# Interface edits in a nanobody designed against a Eubacteriales flavodoxin

The starting design is a 121-residue nanobody (VHH) modelled against a flavodoxin from Eubacteriales. All structures and binding changes described here are computed, and none has been confirmed by measurement. Residues are numbered sequentially along each chain, not by an antibody scheme.

Target: MNSKKLVVYYSMDGNTKQVAEKIHKATGADIVEIDTVIPYTGTDEEIVKQGEDEVKRKYMPQIKPLQVNLGDYDTIIIGTPTWWYTMSPAILTFITSNDFAGKTVIPFQTHAGWPGHGMKDIKDACKDASVMNEKTIKFSPQQFGLMETSEKELSKWIETLK

Starting design: QVQLVESGGGLVQAGGSLRLSCAASGYISSFSAMGWFRQAPGKEREGVAAMSLWSGSTLYADSVKGRFTISRDKGKNTVYLQMDSLKPEDTATYYCAAIKLLPSGNQLYHWGQGTQVTVSS

Predicted structure:
């Protein structure tokens, strides 16, 4: 009996998307990107300041409807960038707006040096789910889009998702 | 451009205390946060503590939580790390960092030169 898997992720610059796409290609899991109804706009500094405020008060921005029914999946692989040392607010919206009871949740988090408490926060937010097999993936702080987690290490983890 | 100079490292017995200082010169207001990282021989550099330059919110590594305290001068040019109840495993070179967070969630670092902390048993 096939376990049906879904990758759900948020990504602004493509790092988290890059990892989500590798999972999709290697495992055949379905893949969905989260997008906010109201886009983040302004200068980089303005967006990062808004991000701090949102993370600090645990704000849940409205996200666009997903194009899938989560009830169809046994395993949800959740991908987030690191916003102020935790998950992005859009991922918090996704987690808190859905029921993961009886599902396996596998979080991955992209970061450029310190993922902070993101995995703990995801685990705390995923009520009644079995949260396991989490992974942090490091990208270069100097070269955007360059993964520093080796291809061998990432491939080994992805094999555990099959 | 910003320059970061750490001071206050040294040799201390286990259970003792040290206070590290990081003096920033230049334009620090372009950064989102400042923090302390450490690197022991043969290990990767790891985050110890960080503070938002905007809200003052703090983050600590689990291994130092309750023992270390990050703080900032009201003049905003000096960041401190008060290290209490020191253990031999805290032995490392400690680096101050100015941290620019990006909308991507990526983190750009500007590092100081480092200061040695050695905790004897």
């Amino acid at each position: 009996m096939n376990s049906k898997k879904l990758v759900v992720y948020y990504s602004m610059d493509g790092n988290t998307k890059q990892v989500a796409e590798k999972i999709h290609k290697a495992t055949g899991a379905d893949i969905v990107e989260i997008d906010t109804v109201i886009p983040y706009t302004g200068t980089d500094e303005e967006i990062v300041k808004q991000g701090e405020d949102e993370v600090k008060r645990k704000y849940m921005p409205q996200i666009k409807p997903l194009q899938v029914n989560l009830g169809d999946y046994d395993t949800i692989i959740i991908g987030t960038p690191t916003w102020w040392y935790t998950m992005s607010p859009a991922i918090l919206t996704f987690i808190t707006s859905n029921d993961f009871a009886g599902k396996t949740v596998i979080p991955f988090q992209t970061h450029a040096g310190w993922p902070g408490h993101g995995m703990k926060d995801i685990k705390d937010a995923c009520k009644d789910a079995s949260v396991m097999n989490e992974k942090t993936i490091k990208f270069s702080p100097q070269q955007f889009g360059l993964m520093e987690t080796s291809e061998k290490e990432l491939s080994k983890w992805i094999e555990t998702l099959k | 451009q910003v320059q970061l100079v750490e001071s206050g490292g040294g040799l201390v017995q286990a259970g003792g205390s040290l206070r590290l200082s990081c003096a920033a010169s230049g334009y620090i207001s372009s950064f989102s946060a400042m923090g302390w990282f450490r690197q022991a021989p043969g290990k990767e550099r790891e985050g110890v503590a960080a503070m938002s330059l905007w809200s003052g919110s703090t983050l600590y590594a689990d291994s130092v939580k309750g023992r270390f305290t990050i703080s900032r001068d009201k003049g905003k040019n000096t960041v401190y790390l008060q290290m209490d109840s020191l253990k031999p495993e805290d032995t490392a070179t400690y680096y101050c960092a100015a941290i620019k967070l990006l909308p991507s969630g990526n983190q750009l670092y500007h590092w100081g030169q480092g200061t040695q902390v050695t905790v004897s048993s």

The binder's CDR2 lies against target Trp84 and the helix carrying Val48, Lys49 and Glu52. CDR3 spans the target from Asp13 and Asp44 to the loops around Trp114 and Phe144. Ser32 of CDR1 also meets target Trp84, and framework Phe37 meets target Trp114.

## Leu108→Tyr

Leu108 in CDR3 rests against target Pro141 and Phe144. Tyrosine here gives no appreciable change in predicted binding. It keeps Pro141 and trades Phe144 for Gln142, apparently an even exchange. The starting design is retained.

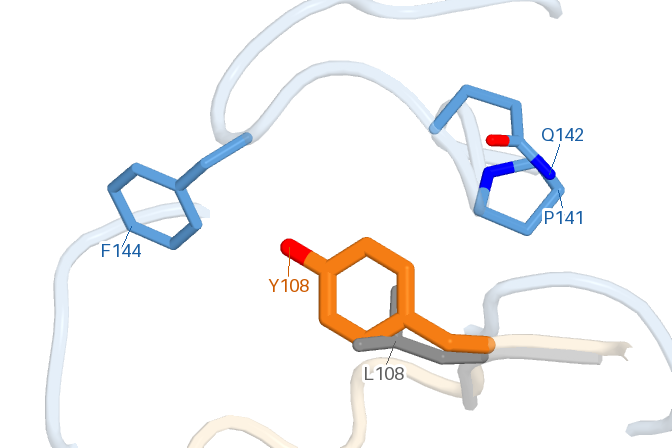
Leu108→Tyr beside target Pro141, Gln142 and Phe144, with the old side chain gray, the new one orange and target residues blue. These views use one predicted model apiece and draw its polar contacts as dashes; the text goes by what most predictions agree on, which may be fewer bonds.

## Trp54→Tyr/Leu102→Trp

Trp54 in CDR2 covers target Glu45, Val48, Lys49 and Trp84, while Leu102 in CDR3 touches target Phe144. The computed effect of the pair on binding is favorable. Tyr54 keeps only Lys49 and Trp84, Trp102 reaches Asp44 as well as Phe144, and binder Ser57 gains a hydrogen bond to target Lys56. The indole's longer reach may help, though this mutant cannot separate the edits. Both are carried forward.

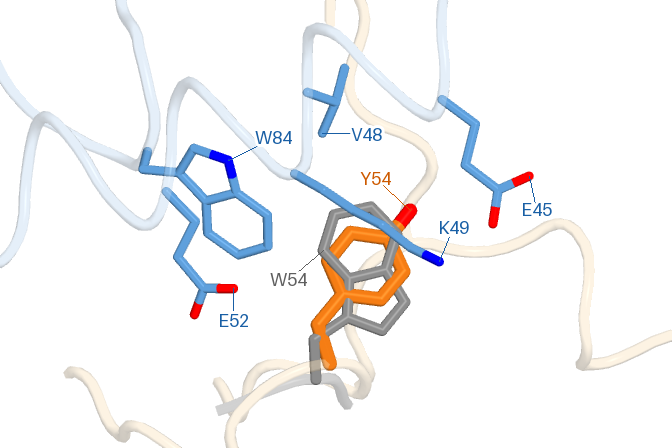
Trp54→Tyr with target Glu45, Val48, Lys49, Glu52 and Trp84.

## Ser52→Asp/Leu108→Asn

Binder Ser52 hydrogen-bonds to target Glu52 and touches Trp84, while Leu108 now only grazes target Pro141 and Gln142. With these edits installed, the binder is predicted to be far inferior to the best design so far. No reliable bound arrangement emerges, so contacts cannot explain the result. A carboxylate beside Glu52 could be repulsive, but Asn108 may contribute too.

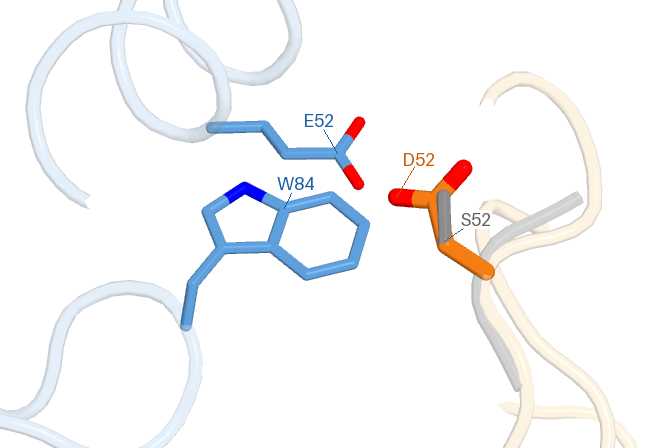
Ser52→Asp near target Glu52 and Trp84, with the mutant superimposed on the earlier design's pose.

## Leu101→Phe

Leu101 in CDR3 contacts target Trp84. Phenylalanine here yields a better predicted binder. Its ring meets Val48, Trp84 and Tyr85, probably filling this hydrophobic patch more completely. Elsewhere, binder Ala50 gains target Tyr85, Ser104 shifts from target Asp13 to Met12, and Leu108 settles against target Gln142, while Gln107 and Tyr109 lose target Gly113. The edit joins the best design so far.

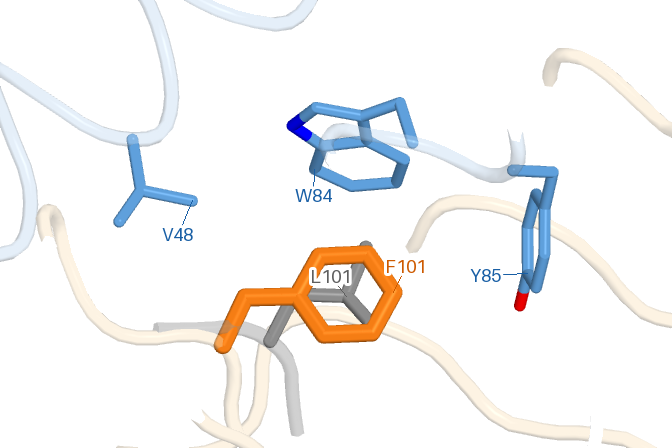
Leu101→Phe with target Val48, Trp84 and Tyr85.

## Ser57→Tyr/Gly105→Tyr

Binder Ser57 hydrogen-bonds to target Lys56, and Gly105 lies just within reach of target Pro81, Thr82 and Trp83. The prediction for this pair is strongly unfavorable. Tyr57 gives up the hydrogen bond and meets Trp84, while Tyr105 meets Asp13, Pro81 and Trp83. Binder Pro103 loses target Met12, Ile47 and Val48, suggesting that the added bulk displaces CDR3. Neither edit is kept.

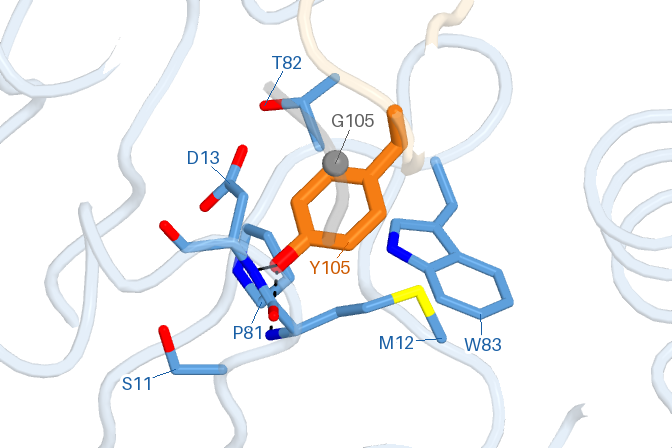
Gly105→Tyr among target Ser11, Met12, Asp13, Pro81, Thr82 and Trp83.

## Ser104→Tyr

Binder Ser104 sits against target Met12. With tyrosine installed, the binder is expected to be much weaker. Tyr104 keeps Met12 and adds Asp13, including a backbone-to-backbone hydrogen bond. However, neighboring Pro103 loses target Met12, Val48 and its backbone hydrogen bond to Trp83. The large ring seems to gain its contacts by unseating the proline, and serine stays.

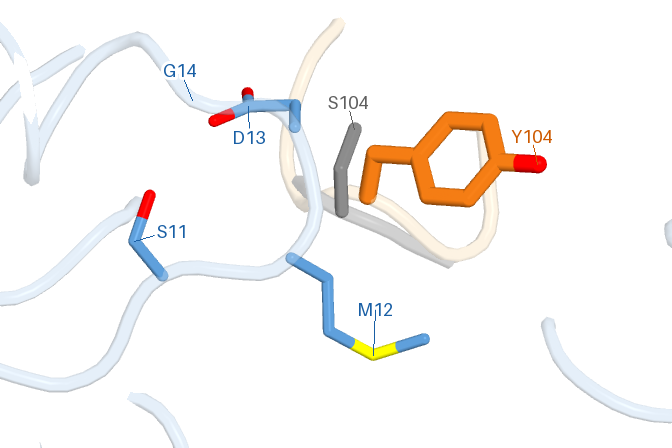
Ser104→Tyr beside target Ser11, Met12, Asp13 and Gly14.

## Pro103→Arg

Binder Pro103 nestles among target Met12, Asp44, Ile47 and Val48, and its backbone hydrogen-bonds to Trp83. Arginine here makes a far worse predicted binder. It forms a salt bridge with Asp44 and keeps Met12, but loses Ile47, Val48 and the Trp83 bond. The charge pair apparently cannot replace the fit of a compact, rigid ring, so proline is retained.

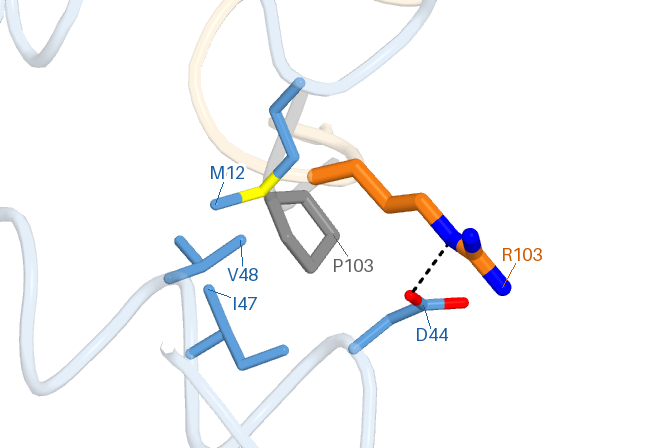
Pro103→Arg with target Met12, Asp44, Ile47 and Val48.

## Ile99→Met/Pro103→Phe

Binder Ile99 only brushes target Tyr85, while Pro103 occupies the hollow between target Met12 and the helix. The computed effect on binding is highly unfavorable. Met99 remains marginal. Phe103 keeps Met12, Ile47 and Val48 but loses Asp44 and the Trp83 hydrogen bond. Hydrophobicity alone may be insufficient at 103, although Met99 could share responsibility. The pair is dropped.

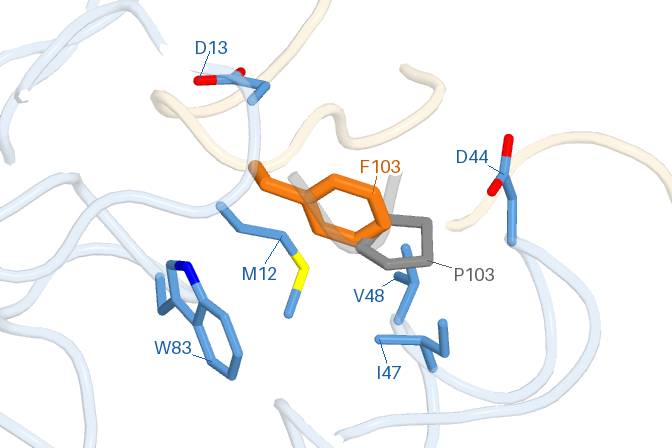
Pro103→Phe among target Met12, Asp13, Asp44, Ile47, Val48 and Trp83, with the old binder superimposed on the new pose.

## Ser52→Tyr/Leu108→Tyr

Binder Ser52 bonds to target Glu52 beside Trp84, and Leu108 contacts target Gln142 and Phe144. With both tyrosines installed, the binder is predicted to be markedly inferior. Tyr52 exchanges the Glu52 bond for one to the Trp84 backbone and touches Trp84 and Tyr85, while Tyr108 makes only glancing contact. Binder Ser32, Ala50 and Tyr54 lose contacts, suggesting crowding around position 52. Tyr108 was tolerated earlier, though in a different background. Neither is kept.

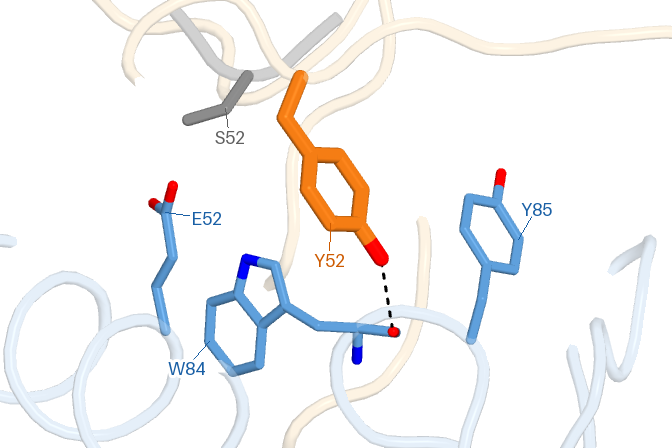
Ser52→Tyr with target Glu52, Trp84 and Tyr85.

## Tyr54→Met/Pro103→Ile

Binder Tyr54 lies against target Lys49 and Trp84, and Pro103 against target Met12, Asp44, Ile47 and Val48. The pair gives a much worse predicted binder. Met54 keeps both partners, and Ile103 preserves the hydrophobic contacts and Trp83 bond but not Asp44. Binder Phe101 loses target Val48, and Tyr109 loses its backbone bond to target Pro141. A shift in CDR3 is plausible, but neither edit is isolated, and both are discarded.

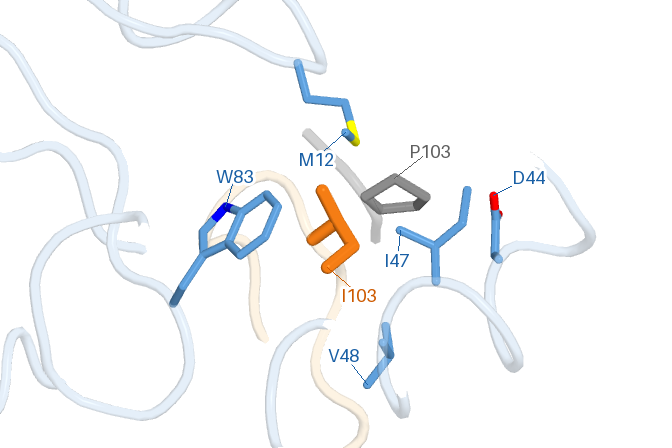
Pro103→Ile with target Met12, Asp44, Ile47, Val48 and Trp83.

## Tyr54→Arg/Gln107→Leu

Binder Tyr54 touches target Lys49 and Trp84, and Gln107 touches target Ala112. The computed verdict on binding is strongly unfavorable. Arg54 forms a salt bridge with Glu52 and keeps Lys49 but leaves Trp84. Leu107 still meets Ala112, while adjacent Leu108 loses target Gln142 and Phe144. Lost packing at either site may outweigh the new charge pair. The best design so far is unchanged.

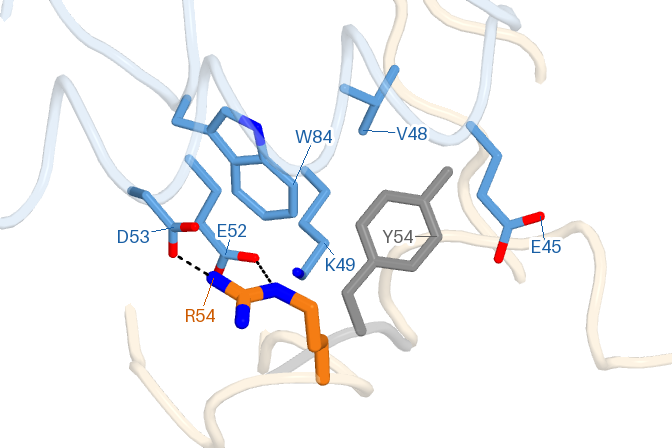
Tyr54→Arg among target Glu45, Val48, Lys49, Glu52, Asp53 and Trp84.

## Gly105→Leu

Binder Gly105 skims target Pro81, Thr82 and Trp83. With leucine installed, the binder is expected to be far inferior. Leu105 finds no stable partner, while binder Trp102 loses target Phe144, Pro103 loses target Asp44, and Tyr109 loses its backbone bond to target Pro141. Glycine, which stays, probably permits a close approach or backbone turn that side chains disturb.

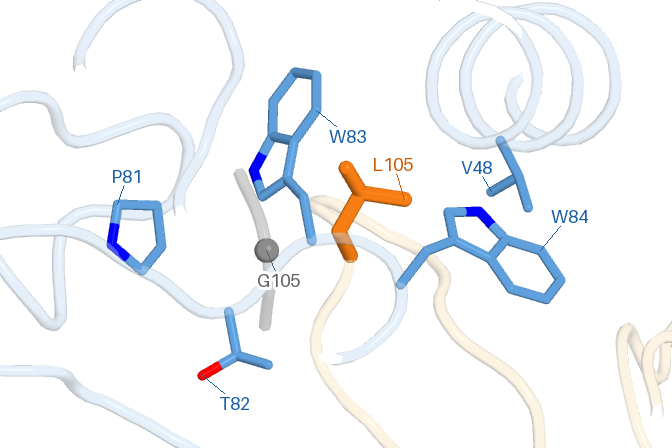
Gly105→Leu near target Val48, Pro81, Thr82, Trp83 and Trp84.

## Ser57→Pro/Pro103→Val

Binder Ser57 bonds to target Lys56, and Pro103 sits between target Met12 and the helix. These edits produce a far worse predicted binder. Pro57 cannot make serine's hydrogen bond, and CDR2 rearranges, with Ser55 losing its bond to target Glu52 as new backbone bonds form. Val103 keeps the hydrophobic partners and Trp83 bond but loses Asp44. Either edit could alter its loop's shape, and neither is kept.

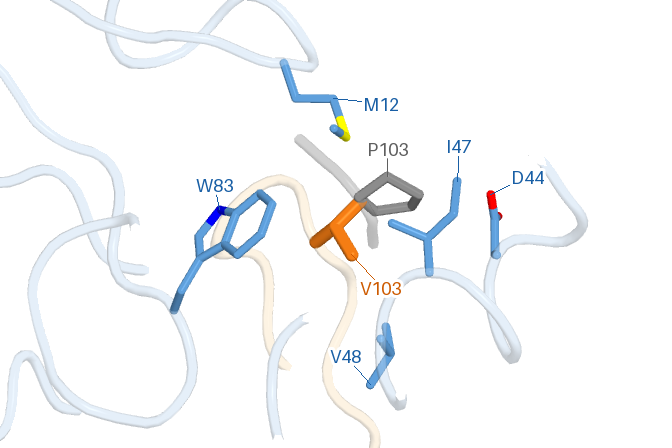
Pro103→Val with target Met12, Asp44, Ile47, Val48 and Trp83.

## Ser52→Ile/Gly105→Ser

Binder Ser52 contacts target Glu52 and Trp84, while Gly105 lightly touches target Pro81, Thr82 and Trp83. The predicted effect is severely unfavorable. The mutant has no dependable modelled placement, leaving no contacts to interpret. Isoleucine removes a hydroxyl and serine restricts a flexible backbone position, so either may be responsible. Both are set aside.

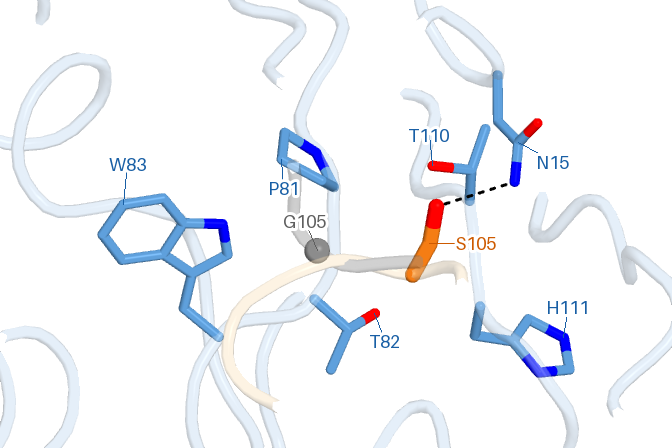
Gly105→Ser near target Asn15, Pro81, Thr82, Trp83, Thr110 and His111.

## Ala50→Ser

Ala50 in CDR2 touches target Tyr85. With serine installed, the binder is predicted to be roughly equivalent. Ser50 adds a hydrogen bond to Tyr85 and contact with Trp114, while binder Ser104 loses target Met12 and Leu108 loses target Gln142 and Phe144. Gains and losses may cancel, and alanine is retained.

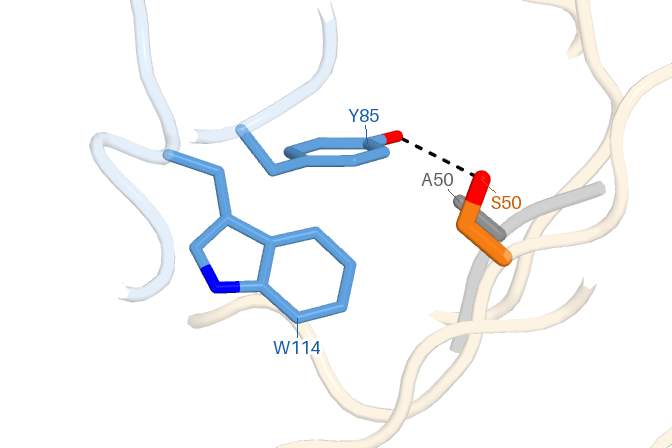
Ala50→Ser with target Tyr85 and Trp114.

## Trp102→Leu

Binder Trp102 spans target Asp44 and Phe144. Restoring leucine gives a worse predicted binder. Leu102 reaches only Phe144, and binder Ser104 loses target Met12. This reversion isolates position 102 and supports a contribution from tryptophan, probably because its broad ring reaches both target residues. Tryptophan stays.

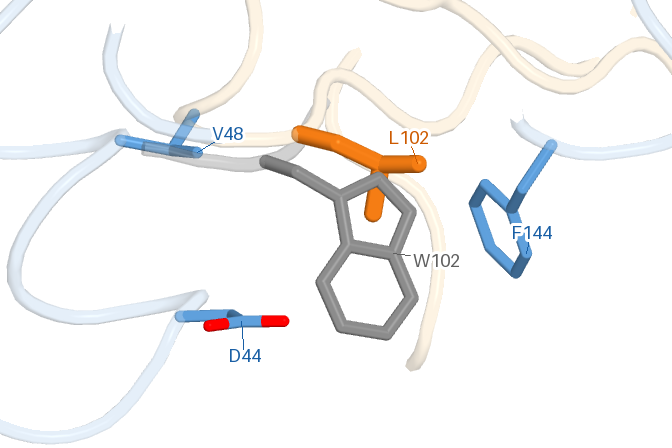
Trp102→Leu with target Asp44, Val48 and Phe144.

## Tyr109→Asn

Binder Tyr109 touches target Ala112 and Pro141, and its backbone hydrogen-bonds to Pro141 and Gln142. The computed effect of asparagine is about neutral. Asn109 loses Ala112 and the Gln142 bond but keeps both the contact and backbone bond with Pro141, which binder Leu108 now also touches. The ring therefore seems dispensable, though the edit is not carried forward.

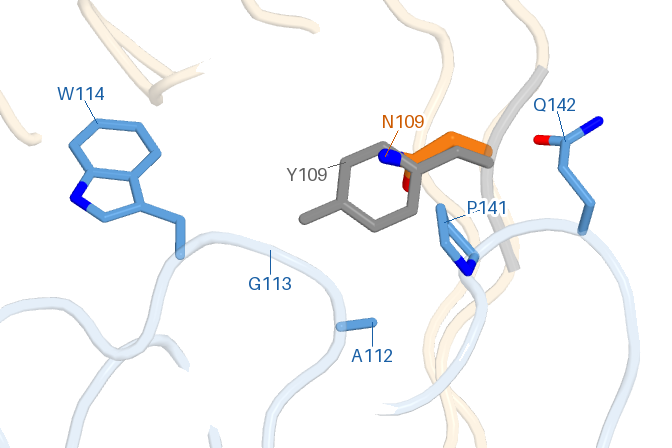
Tyr109→Asn among target Ala112, Gly113, Trp114, Pro141 and Gln142.

## Ser57→Pro/Gln107→Glu

Binder Ser57 bonds to target Lys56, and Gln107 rests against target Ala112. With this pair installed, the binder is expected to be much weaker. Pro57 meets Trp84 in place of Lys56, and CDR2 again forms new backbone bonds. Glu107 keeps Ala112 and bonds to the Gly113 backbone. Losing serine's hydrogen bond or placing a charge at the interface could each be costly. Neither edit is kept.

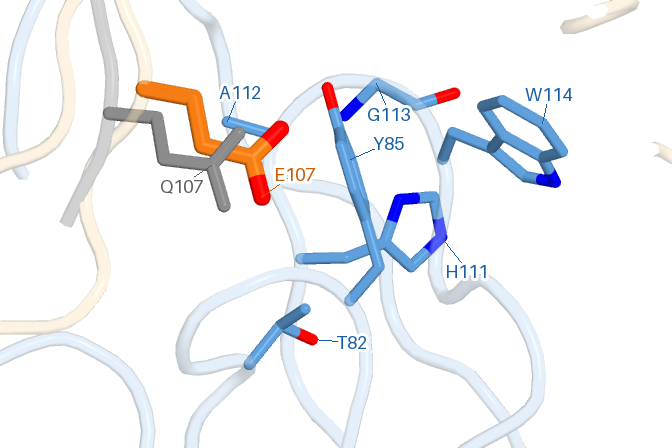
Gln107→Glu among target Thr82, Tyr85, His111, Ala112, Gly113 and Trp114.

## Trp54→Tyr/Leu101→Phe/Leu102→Trp

The best design overall carries these three edits. It is predicted to bind far better than the starting design, and its interface is modelled with confidence.

Final design: QVQLVESGGGLVQAGGSLRLSCAASGYISSFSAMGWFRQAPGKEREGVAAMSLYSGSTLYADSVKGRFTISRDKGKNTVYLQMDSLKPEDTATYYCAAIKFWPSGNQLYHWGQGTQVTVSS

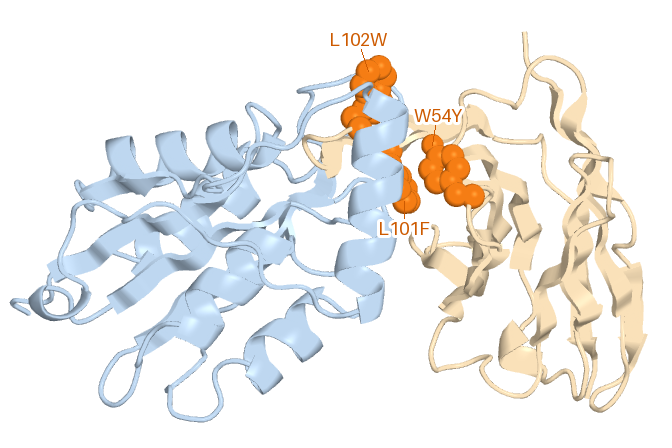
The final complex, with the target pale blue, the binder pale orange and side chains that differ from the start as orange spheres.

The predictions favor large aromatics at two CDR3 positions: Phe101 against target Val48, Trp84 and Tyr85, and Trp102 between target Asp44 and Phe144. Immediately beyond them, they favor the compact Pro103, Ser104 and Gly105, which appear to seat the loop beside target Met12 and Trp83. Every mutant altering that stretch has much weaker predicted binding, including a single edit at each position.

In CDR2, the modelled interface uses small hydroxyl side chains, with Ser52 and Ser55 bonding to target Glu52 and Ser57 to target Lys56, alongside an aromatic at 54 against target Lys49 and Trp84. The evidence here is less direct, because 52, 54 and 57 change only in paired edits and 55 is untested. Binder positions 50, 108 and 109 each tolerate a substitution.

The predictions argue against adding bulk at the CDR3 tip, replacing the serines at 52 and 57, or accepting a new salt bridge or hydrogen bond at the cost of existing packing.